# Fitting a minibinder around a tryptophan

A tryptophan juts from a helix of our target, a YqaJ viral recombinase domain-containing protein from unclassified Acidithiobacillales, and a 72-residue minibinder starts out draped around it. All structures and binding outcomes here are predicted, not measured.

Target: MDCRIIPVEQGSDEWLDLRRNRITCSRLADVMAKPNTKRYQEYQREKVKEMLGHHHVDKNPEWARHGREHEPRAIGAYEWRYELDVAHDVFLISDKYDWLGGSPDILHLPKYDEGGEIKCRALYKNYKRYRDLAERFRGTTKACPAENRHQVQGHMMLTGFQRWGFINYYIGSNLEGGVAQKLHRVWIPRDDDLIAAMEERAVEFIAECYEIAGLT

Starting binder: MRQFFPGVDKFDIDELEKILPGLEEVYAALKSIFDNTNFTSEDDLTNIIQLGVKYRRMGNVAKEVIEEKKAQ

That tryptophan is the target's Trp80. The binder's first helix meets it with Tyr27, Lys31 and Phe34, while its second helix runs from the target's Arg73 to Asp85. The loop between them hydrogen-bonds to the target's Val179.

Each mutant is built on, and compared with, the best design so far: the incumbent. Substitutions are always in the binder. Residues named below with numbers under 70 are the binder's, and the rest are the target's.

## Mutant 1

Q: Is p.Tyr27His with p.Gln50Met a gain, a loss or neutral for binding?

A: A predicted loss. In the first helix, His27 hydrogen-bonds to the target's Trp80 where tyrosine packed against it. In the second, Met50 reaches Pro72, whereas glutamine had no steady partner. The Lys31–Glu83 and Asp43–Arg73 salt bridges disappear, however, and the new contacts apparently fail to compensate.

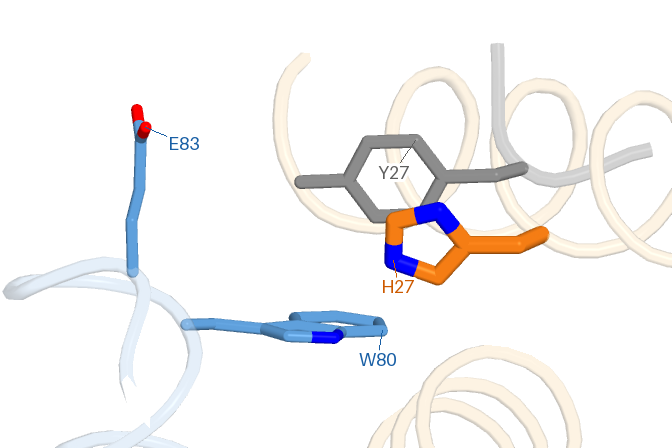
The p.Tyr27His substitution near Trp80 and Glu83, with the old side chain gray, the new one orange and target residues blue. Each close-up shows one of several predicted models, with close polar atoms joined by dashes; the text goes by what most predictions agree on, which may be fewer bonds.

## Mutant 2

Q: Would dropping p.Ile49Gln from the panel mean missing a better binder?

A: Yes, it is predicted to bind better. Midway along the second helix, Gln49 keeps isoleucine's packing against the target's Gly76, Ala77 and Trp80, and adds a hydrogen bond to Gln181. Neighboring Gln50 now bonds to the backbone of Pro72, though Lys31 loses its salt bridge. This greasy-looking pocket seems to reward a polar tip. The mutant becomes the incumbent.

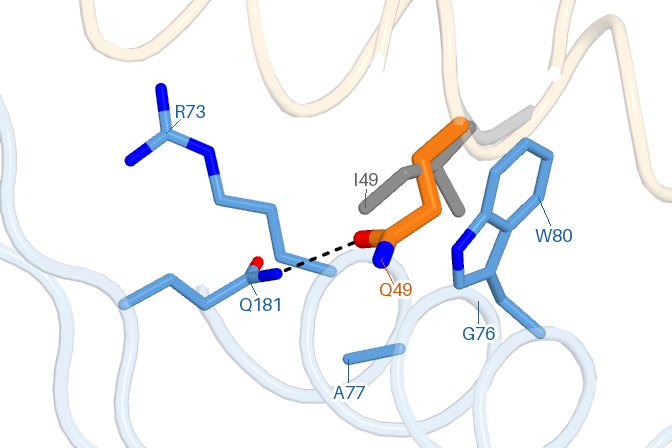
The p.Ile49Gln substitution among the target's Arg73, Gly76, Ala77, Trp80 and Gln181.

## Mutant 3

Q: Does p.Phe34Trp with p.Leu45Ile retain less affinity than the incumbent?

A: No, predicted affinity is about the same. Trp34 rests on the target's Trp80 as phenylalanine did, and Ile45 inherits leucine's contacts with Val179 and Gln181. These look like exchanges of one hydrophobic group for another doing the same job. Neither is carried forward.

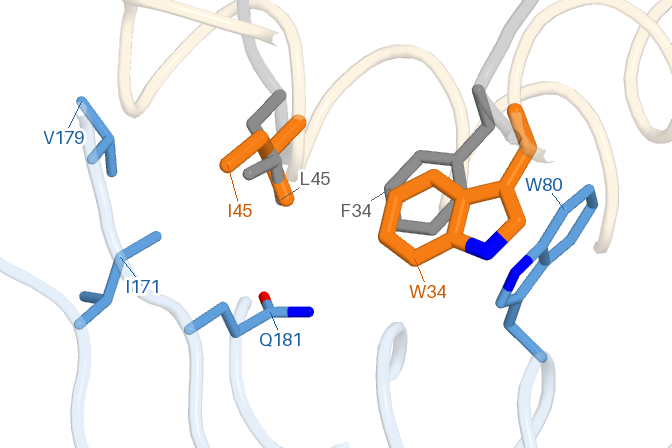
The p.Leu45Ile and p.Phe34Trp substitutions beside the target's Trp80, Ile171, Val179 and Gln181.

## Mutant 4

Q: What do p.Glu42Ile and p.Gly52Leu do to binding?

A: They strengthen it in the model. Early in the second helix, Ile42 gives up glutamate's salt bridge to the target's Arg73 but packs against that residue, Ile171, Gly172 and Val179. Further along, Leu52 leans on Trp80, which glycine only grazed. Both put hydrocarbon against nonpolar surface, and leucine also suits a helix better than glycine, so either could be responsible. Both join the incumbent.

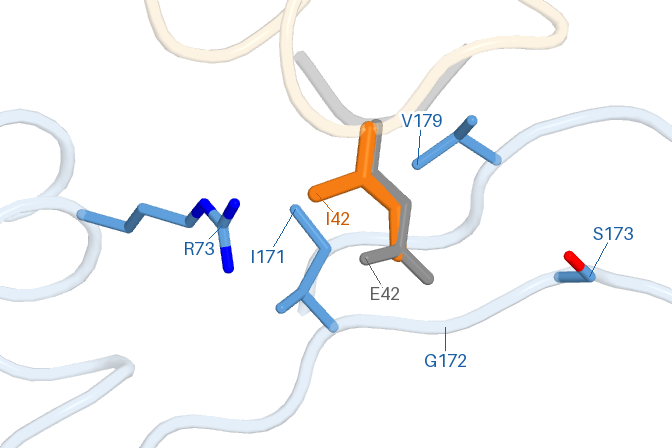
The p.Glu42Ile substitution with the target's Arg73, Ile171, Gly172, Ser173 and Val179.

## Mutant 5

Q: Is p.Tyr27Leu with p.Thr46Gly a neutral change?

A: Yes, computed binding holds about level. Leu27 takes over tyrosine's contact with the target's Trp80, while Gly46, in the second helix, all but loses threonine's contact with Arg73. Gln49 gains a bond to the Arg73 backbone but stops packing on Trp80. Gains and losses may cancel, and the incumbent stays.

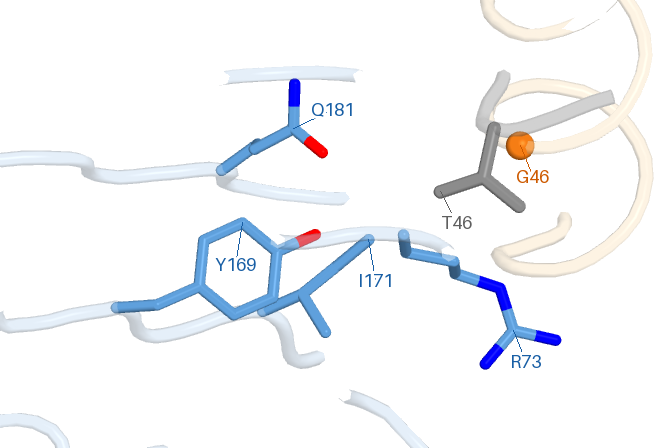
The p.Thr46Gly substitution near the target's Arg73, Tyr169, Ile171 and Gln181.

## Mutant 6

Q: Is p.Val26Thr with p.Thr46Gly likely to gain or lose affinity?

A: It is predicted to lose a great deal. Position 26, in the first helix, has no steady target contact before or after. Gly46 lets go of the target's Arg73, and Gln50 loses its bond to Pro72. Since mutant 5 tolerates the same glycine, perhaps polar Thr26 unsettles the binder's fold, or Leu27 masked glycine's cost there. The contacts cannot decide.

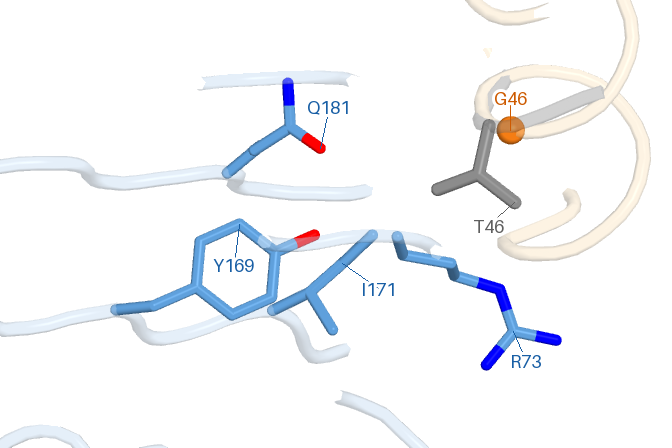
The p.Thr46Gly substitution in this mutant, with the target's Arg73, Tyr169, Ile171 and Gln181.

## Mutant 7

Q: How should we label p.Phe39Asn with p.Val53Ala: gain, loss or neutral?

A: A large predicted loss. In the incumbent, the loop residue Phe39 bonds backbone to backbone with the target's Val179, and Val53 packs on Glu79 and Trp80. The mutant cannot be placed on the target with confidence, so there are no reliable new contacts to read. Shrinking Val53 may leave a gap, but the loop change could also matter.

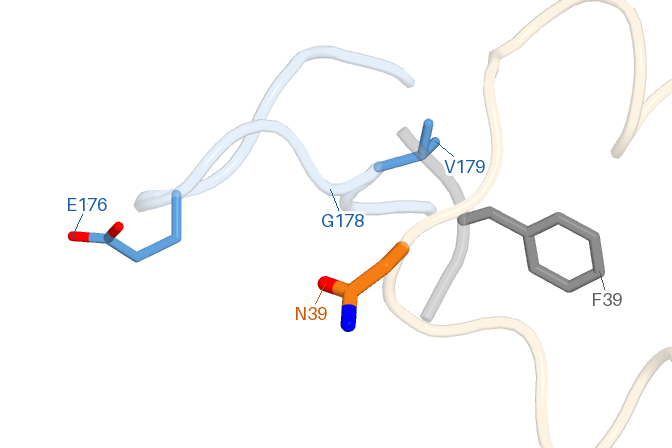
The p.Phe39Asn substitution near the target's Glu176, Gly178 and Val179.

## Mutant 8

Q: If we drop p.Thr46Asn with p.Gln49Leu, do we miss a better binder?

A: No, predicted binding declines sharply. Asn46 still touches the target's Arg73. Leu49 keeps Ala77 and Trp80 but loses Gly76 and cannot hydrogen-bond to Gln181, and the Gln50–Pro72 bond goes too. That fits mutant 2's case for an amide at 49, although Asn46 may share the blame.

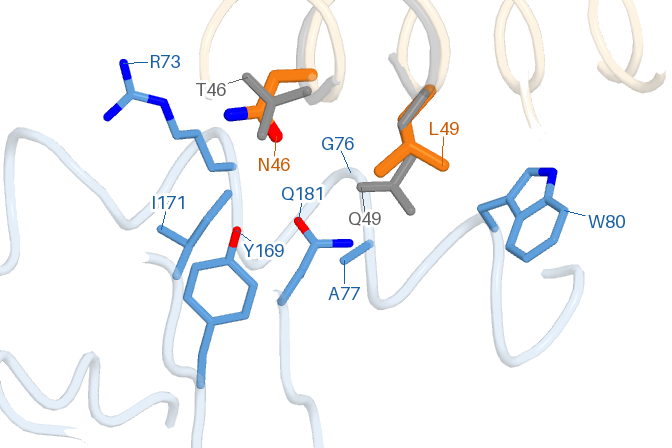
The p.Gln49Leu and p.Thr46Asn substitutions with the target's Arg73, Gly76, Ala77, Trp80 and Gln181.

## Mutant 9

Q: Does p.Asp43Gln with p.Gln49Phe hold less affinity than the incumbent?

A: Yes, far less by prediction. At the start of the second helix, uncharged Gln43 only brushes the target's Arg73, with which aspartate formed a salt bridge. Phe49 covers Gly76, Ala77 and Trp80 but offers Gln181 no hydrogen bond. Nonpolar bulk again seems a poor replacement for glutamine, though the lost charge clouds the comparison.

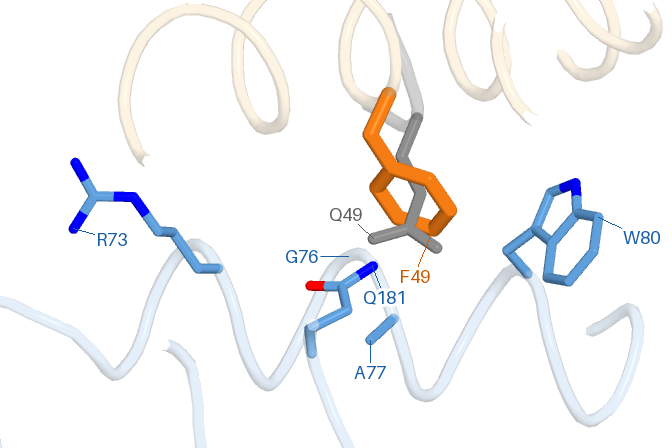
The p.Gln49Phe substitution among the target's Arg73, Gly76, Ala77, Trp80 and Gln181.

## Mutant 10

Q: What happens to binding with p.Lys31Tyr and p.Leu52Phe?

A: It weakens greatly in the model. Tyr31 and Phe52 pack against the target's Trp80 from opposite binder helices, as lysine and leucine did, and Phe4 slips off Asp85. So small a change in contacts hardly explains the drop. The rigid rings may crowd the tryptophan.

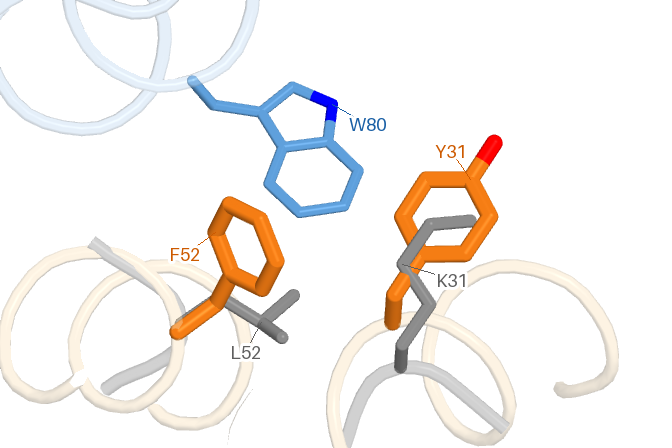
The p.Lys31Tyr and p.Leu52Phe substitutions around the target's Trp80.

## Mutant 11

Q: Is p.Tyr27Leu with p.Arg56Val neutral as far as binding goes?

A: No, it is predicted to be beneficial. Leu27 packs on the target's Glu83, where tyrosine met Trp80. Late in the second helix, Val56 gives up arginine's hydrogen bonds to the Glu79 and Leu84 backbones, keeps Glu83 and adds packing on Trp80. Lys31 regains its salt bridge to Glu83, while Asp43 loses its own to Arg73. Smaller side chains may let the helices settle more snugly, though neither substitution is tested alone. Both enter the incumbent.

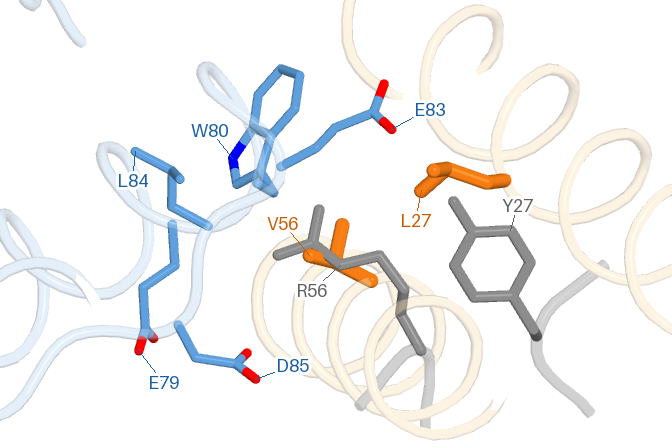
The p.Arg56Val and p.Tyr27Leu substitutions with the target's Glu79, Trp80, Glu83, Leu84 and Asp85.

## Mutant 12

Q: Should p.Asn60Glu gain or lose affinity for the target?

A: It is expected to lose affinity. Asn60, further down the second helix, hydrogen-bonds to the target's Asp85 and the backbone of Glu83. Glu60 only skims Glu83. Glutamate lacks asparagine's hydrogen-bond donor and brings negative charge to an acidic loop, which probably outweighs a new Arg57–Asp85 salt bridge.

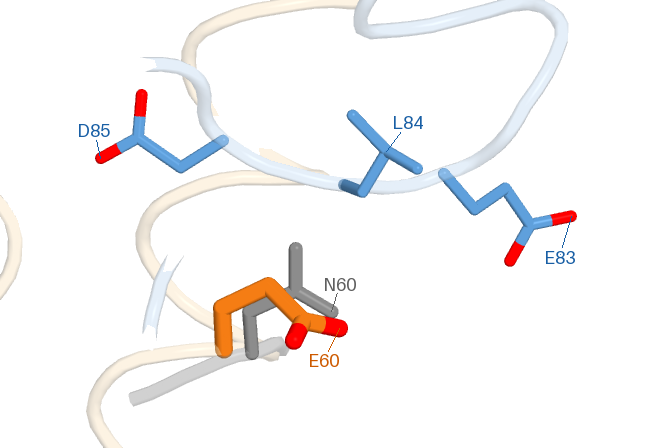
The p.Asn60Glu substitution beside the target's Glu83, Leu84 and Asp85.

## Mutant 13

Q: Gain, loss or neutral: where does p.Leu52Lys fall?

A: It is a large predicted loss. Lys52 still lies against the target's Trp80, but Lys31 loses both its packing there and its salt bridge to Glu83. This lone substitution shows that position 52 matters. Plausibly, a charge is costly in a spot leucine kept nonpolar, and it may repel Lys31.

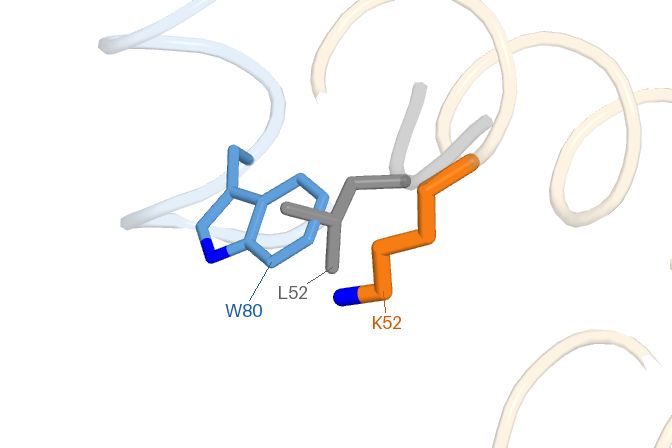
The p.Leu52Lys substitution against the target's Trp80.

## Mutant 14

Q: Would skipping p.Phe39Val with p.Arg57Leu cost us a better binder?

A: No, modelled binding falls steeply. Val39 preserves the backbone bond to the target's Val179. Leu57, in the second helix, trades arginine's salt bridge with Glu79 for packing on Leu84 and Asp85, and Asn60 loses its bond to Asp85. Stripping a positive charge from this acidic patch is a plausible cause, though Val39 may contribute.

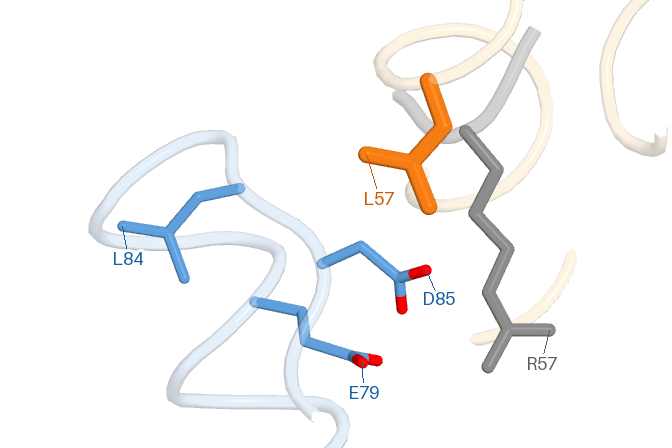
The p.Arg57Leu substitution near the target's Glu79, Leu84 and Asp85.

## Mutant 15

Q: Does p.Phe39Glu with p.Leu52Met keep less affinity than the incumbent?

A: Yes, much less is predicted. No dependable binding arrangement emerges, so the fate of the contacts with the target's Val179 and Trp80 is unknown. Glu39 might be unwelcome near the target's Glu176, or flexible methionine might fit less well than leucine.

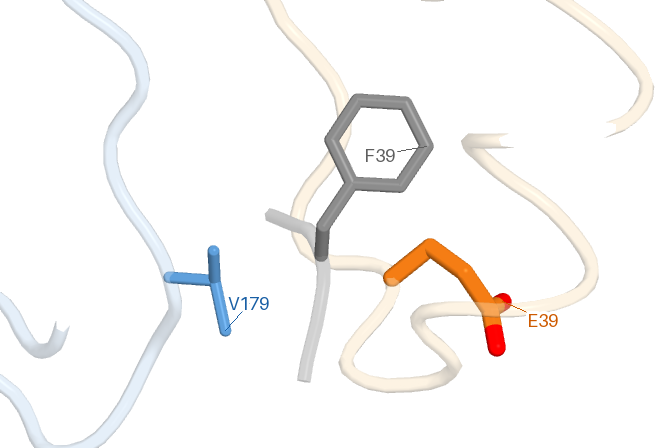
The p.Phe39Glu substitution near the target's Val179, with the mutant laid onto the earlier design's pose.

## Mutant 16

Q: How do p.Leu52Ile and p.Val56Leu affect binding?

A: They weaken it greatly in the prediction. Ile52 still meets the target's Trp80, but Leu56 barely reaches it and gives up valine's packing on Glu83. The Lys31–Glu83 salt bridge also breaks. Both positions stay hydrophobic, which suggests that shape and branching matter at one or both.

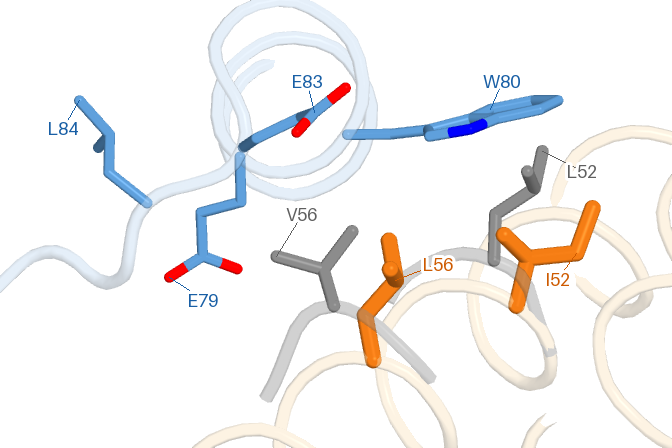
The p.Val56Leu and p.Leu52Ile substitutions with the target's Glu79, Trp80, Glu83 and Leu84.

## Mutant 17

Q: Is the pairing of p.Phe39Leu and p.Val56Tyr neutral?

A: No, it is predicted to be strongly detrimental. Leu39 keeps the backbone bond to the target's Val179. Tyr56 packs on Trp80 and Glu83 and even hydrogen-bonds to the latter, but Lys31 loses Glu83 and Phe34 loses Trp80. The large ring may displace the first helix, although Leu39 cannot be cleared.

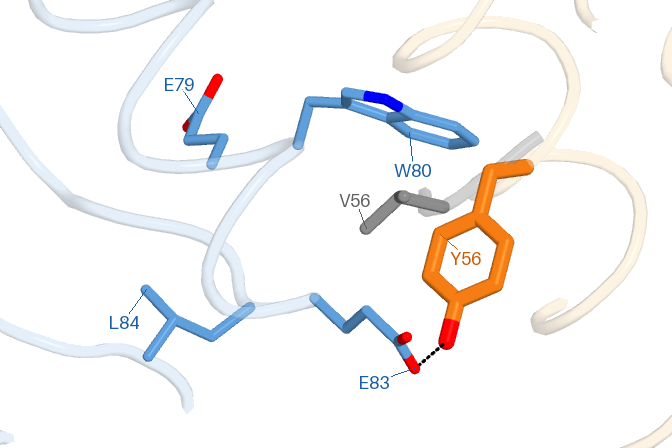
The p.Val56Tyr substitution among the target's Glu79, Trp80, Glu83 and Leu84.

## Mutant 18

Q: Is p.Phe39Lys likely to raise or lower affinity?

A: Neither; predicted affinity roughly holds. Lys39 keeps the bond to the target's Val179, which uses only backbone atoms. Next door, Asn38 gains hydrogen bonds to Asn174 and the Glu176 backbone, while Asn60 loses Asp85. An aromatic ring thus seems dispensable at 39, though other replacements need not be harmless. The incumbent stays.

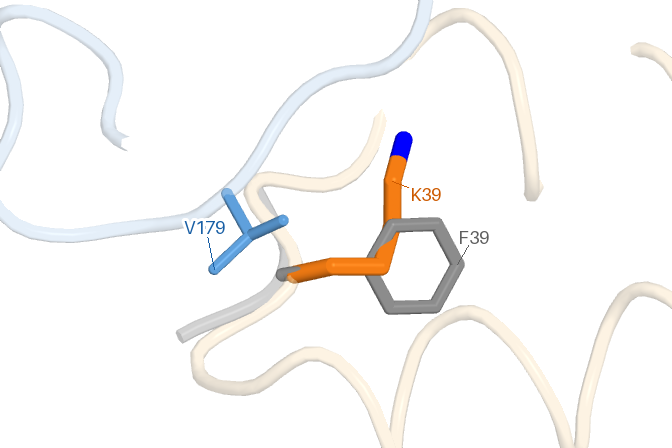
The p.Phe39Lys substitution beside the target's Val179.

## The best design

Mutant 11 is the overall best, carrying p.Tyr27Leu, p.Glu42Ile, p.Ile49Gln, p.Gly52Leu and p.Arg56Val. It is predicted to bind far better than the starting design, with a confidently modelled interface.

Final binder: MRQFFPGVDKFDIDELEKILPGLEEVLAALKSIFDNTNFTSIDDLTNIQQLLVKYVRMGNVAKEVIEEKKAQ

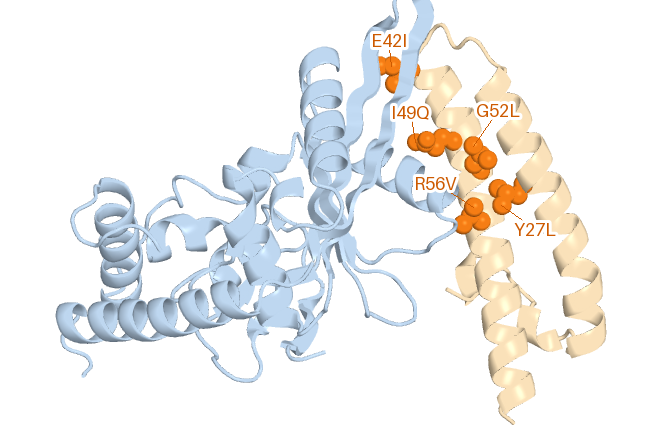
The final complex, with the target pale blue, the binder pale orange and side chains that differ from the start as orange spheres.

## What this target wants

The predictions favor a close-fitting collar around the target's Trp80: Leu52, Val53 and Val56 from the binder's second helix, with Lys31 and Phe34 from the first. Leu27 and Lys31 engage the adjacent Glu83. Mutants that put a charge or ring at 52, enlarge 56 or shrink 53 all fare badly, although only Lys52 is tested alone.

At binder position 49, the predictions favor glutamine over the hydrophobic residues tried. In the final model it both packs and hydrogen-bonds, with bonds to the target's Gln181, Trp80 and Arg73 backbone. Nearby, aliphatic side chains at 42 and 45 suit the patch around Ile171, and position 39 supplies a backbone bond to Val179.

Along the target's acidic edge, the models favor a positive Arg57 for Glu79 and a hydrogen-bond donor, Asn60, for Glu83 and Asp85. Negative charge at 60 is best avoided, and the binder's Glu64 remains a possible liability close to Asp85.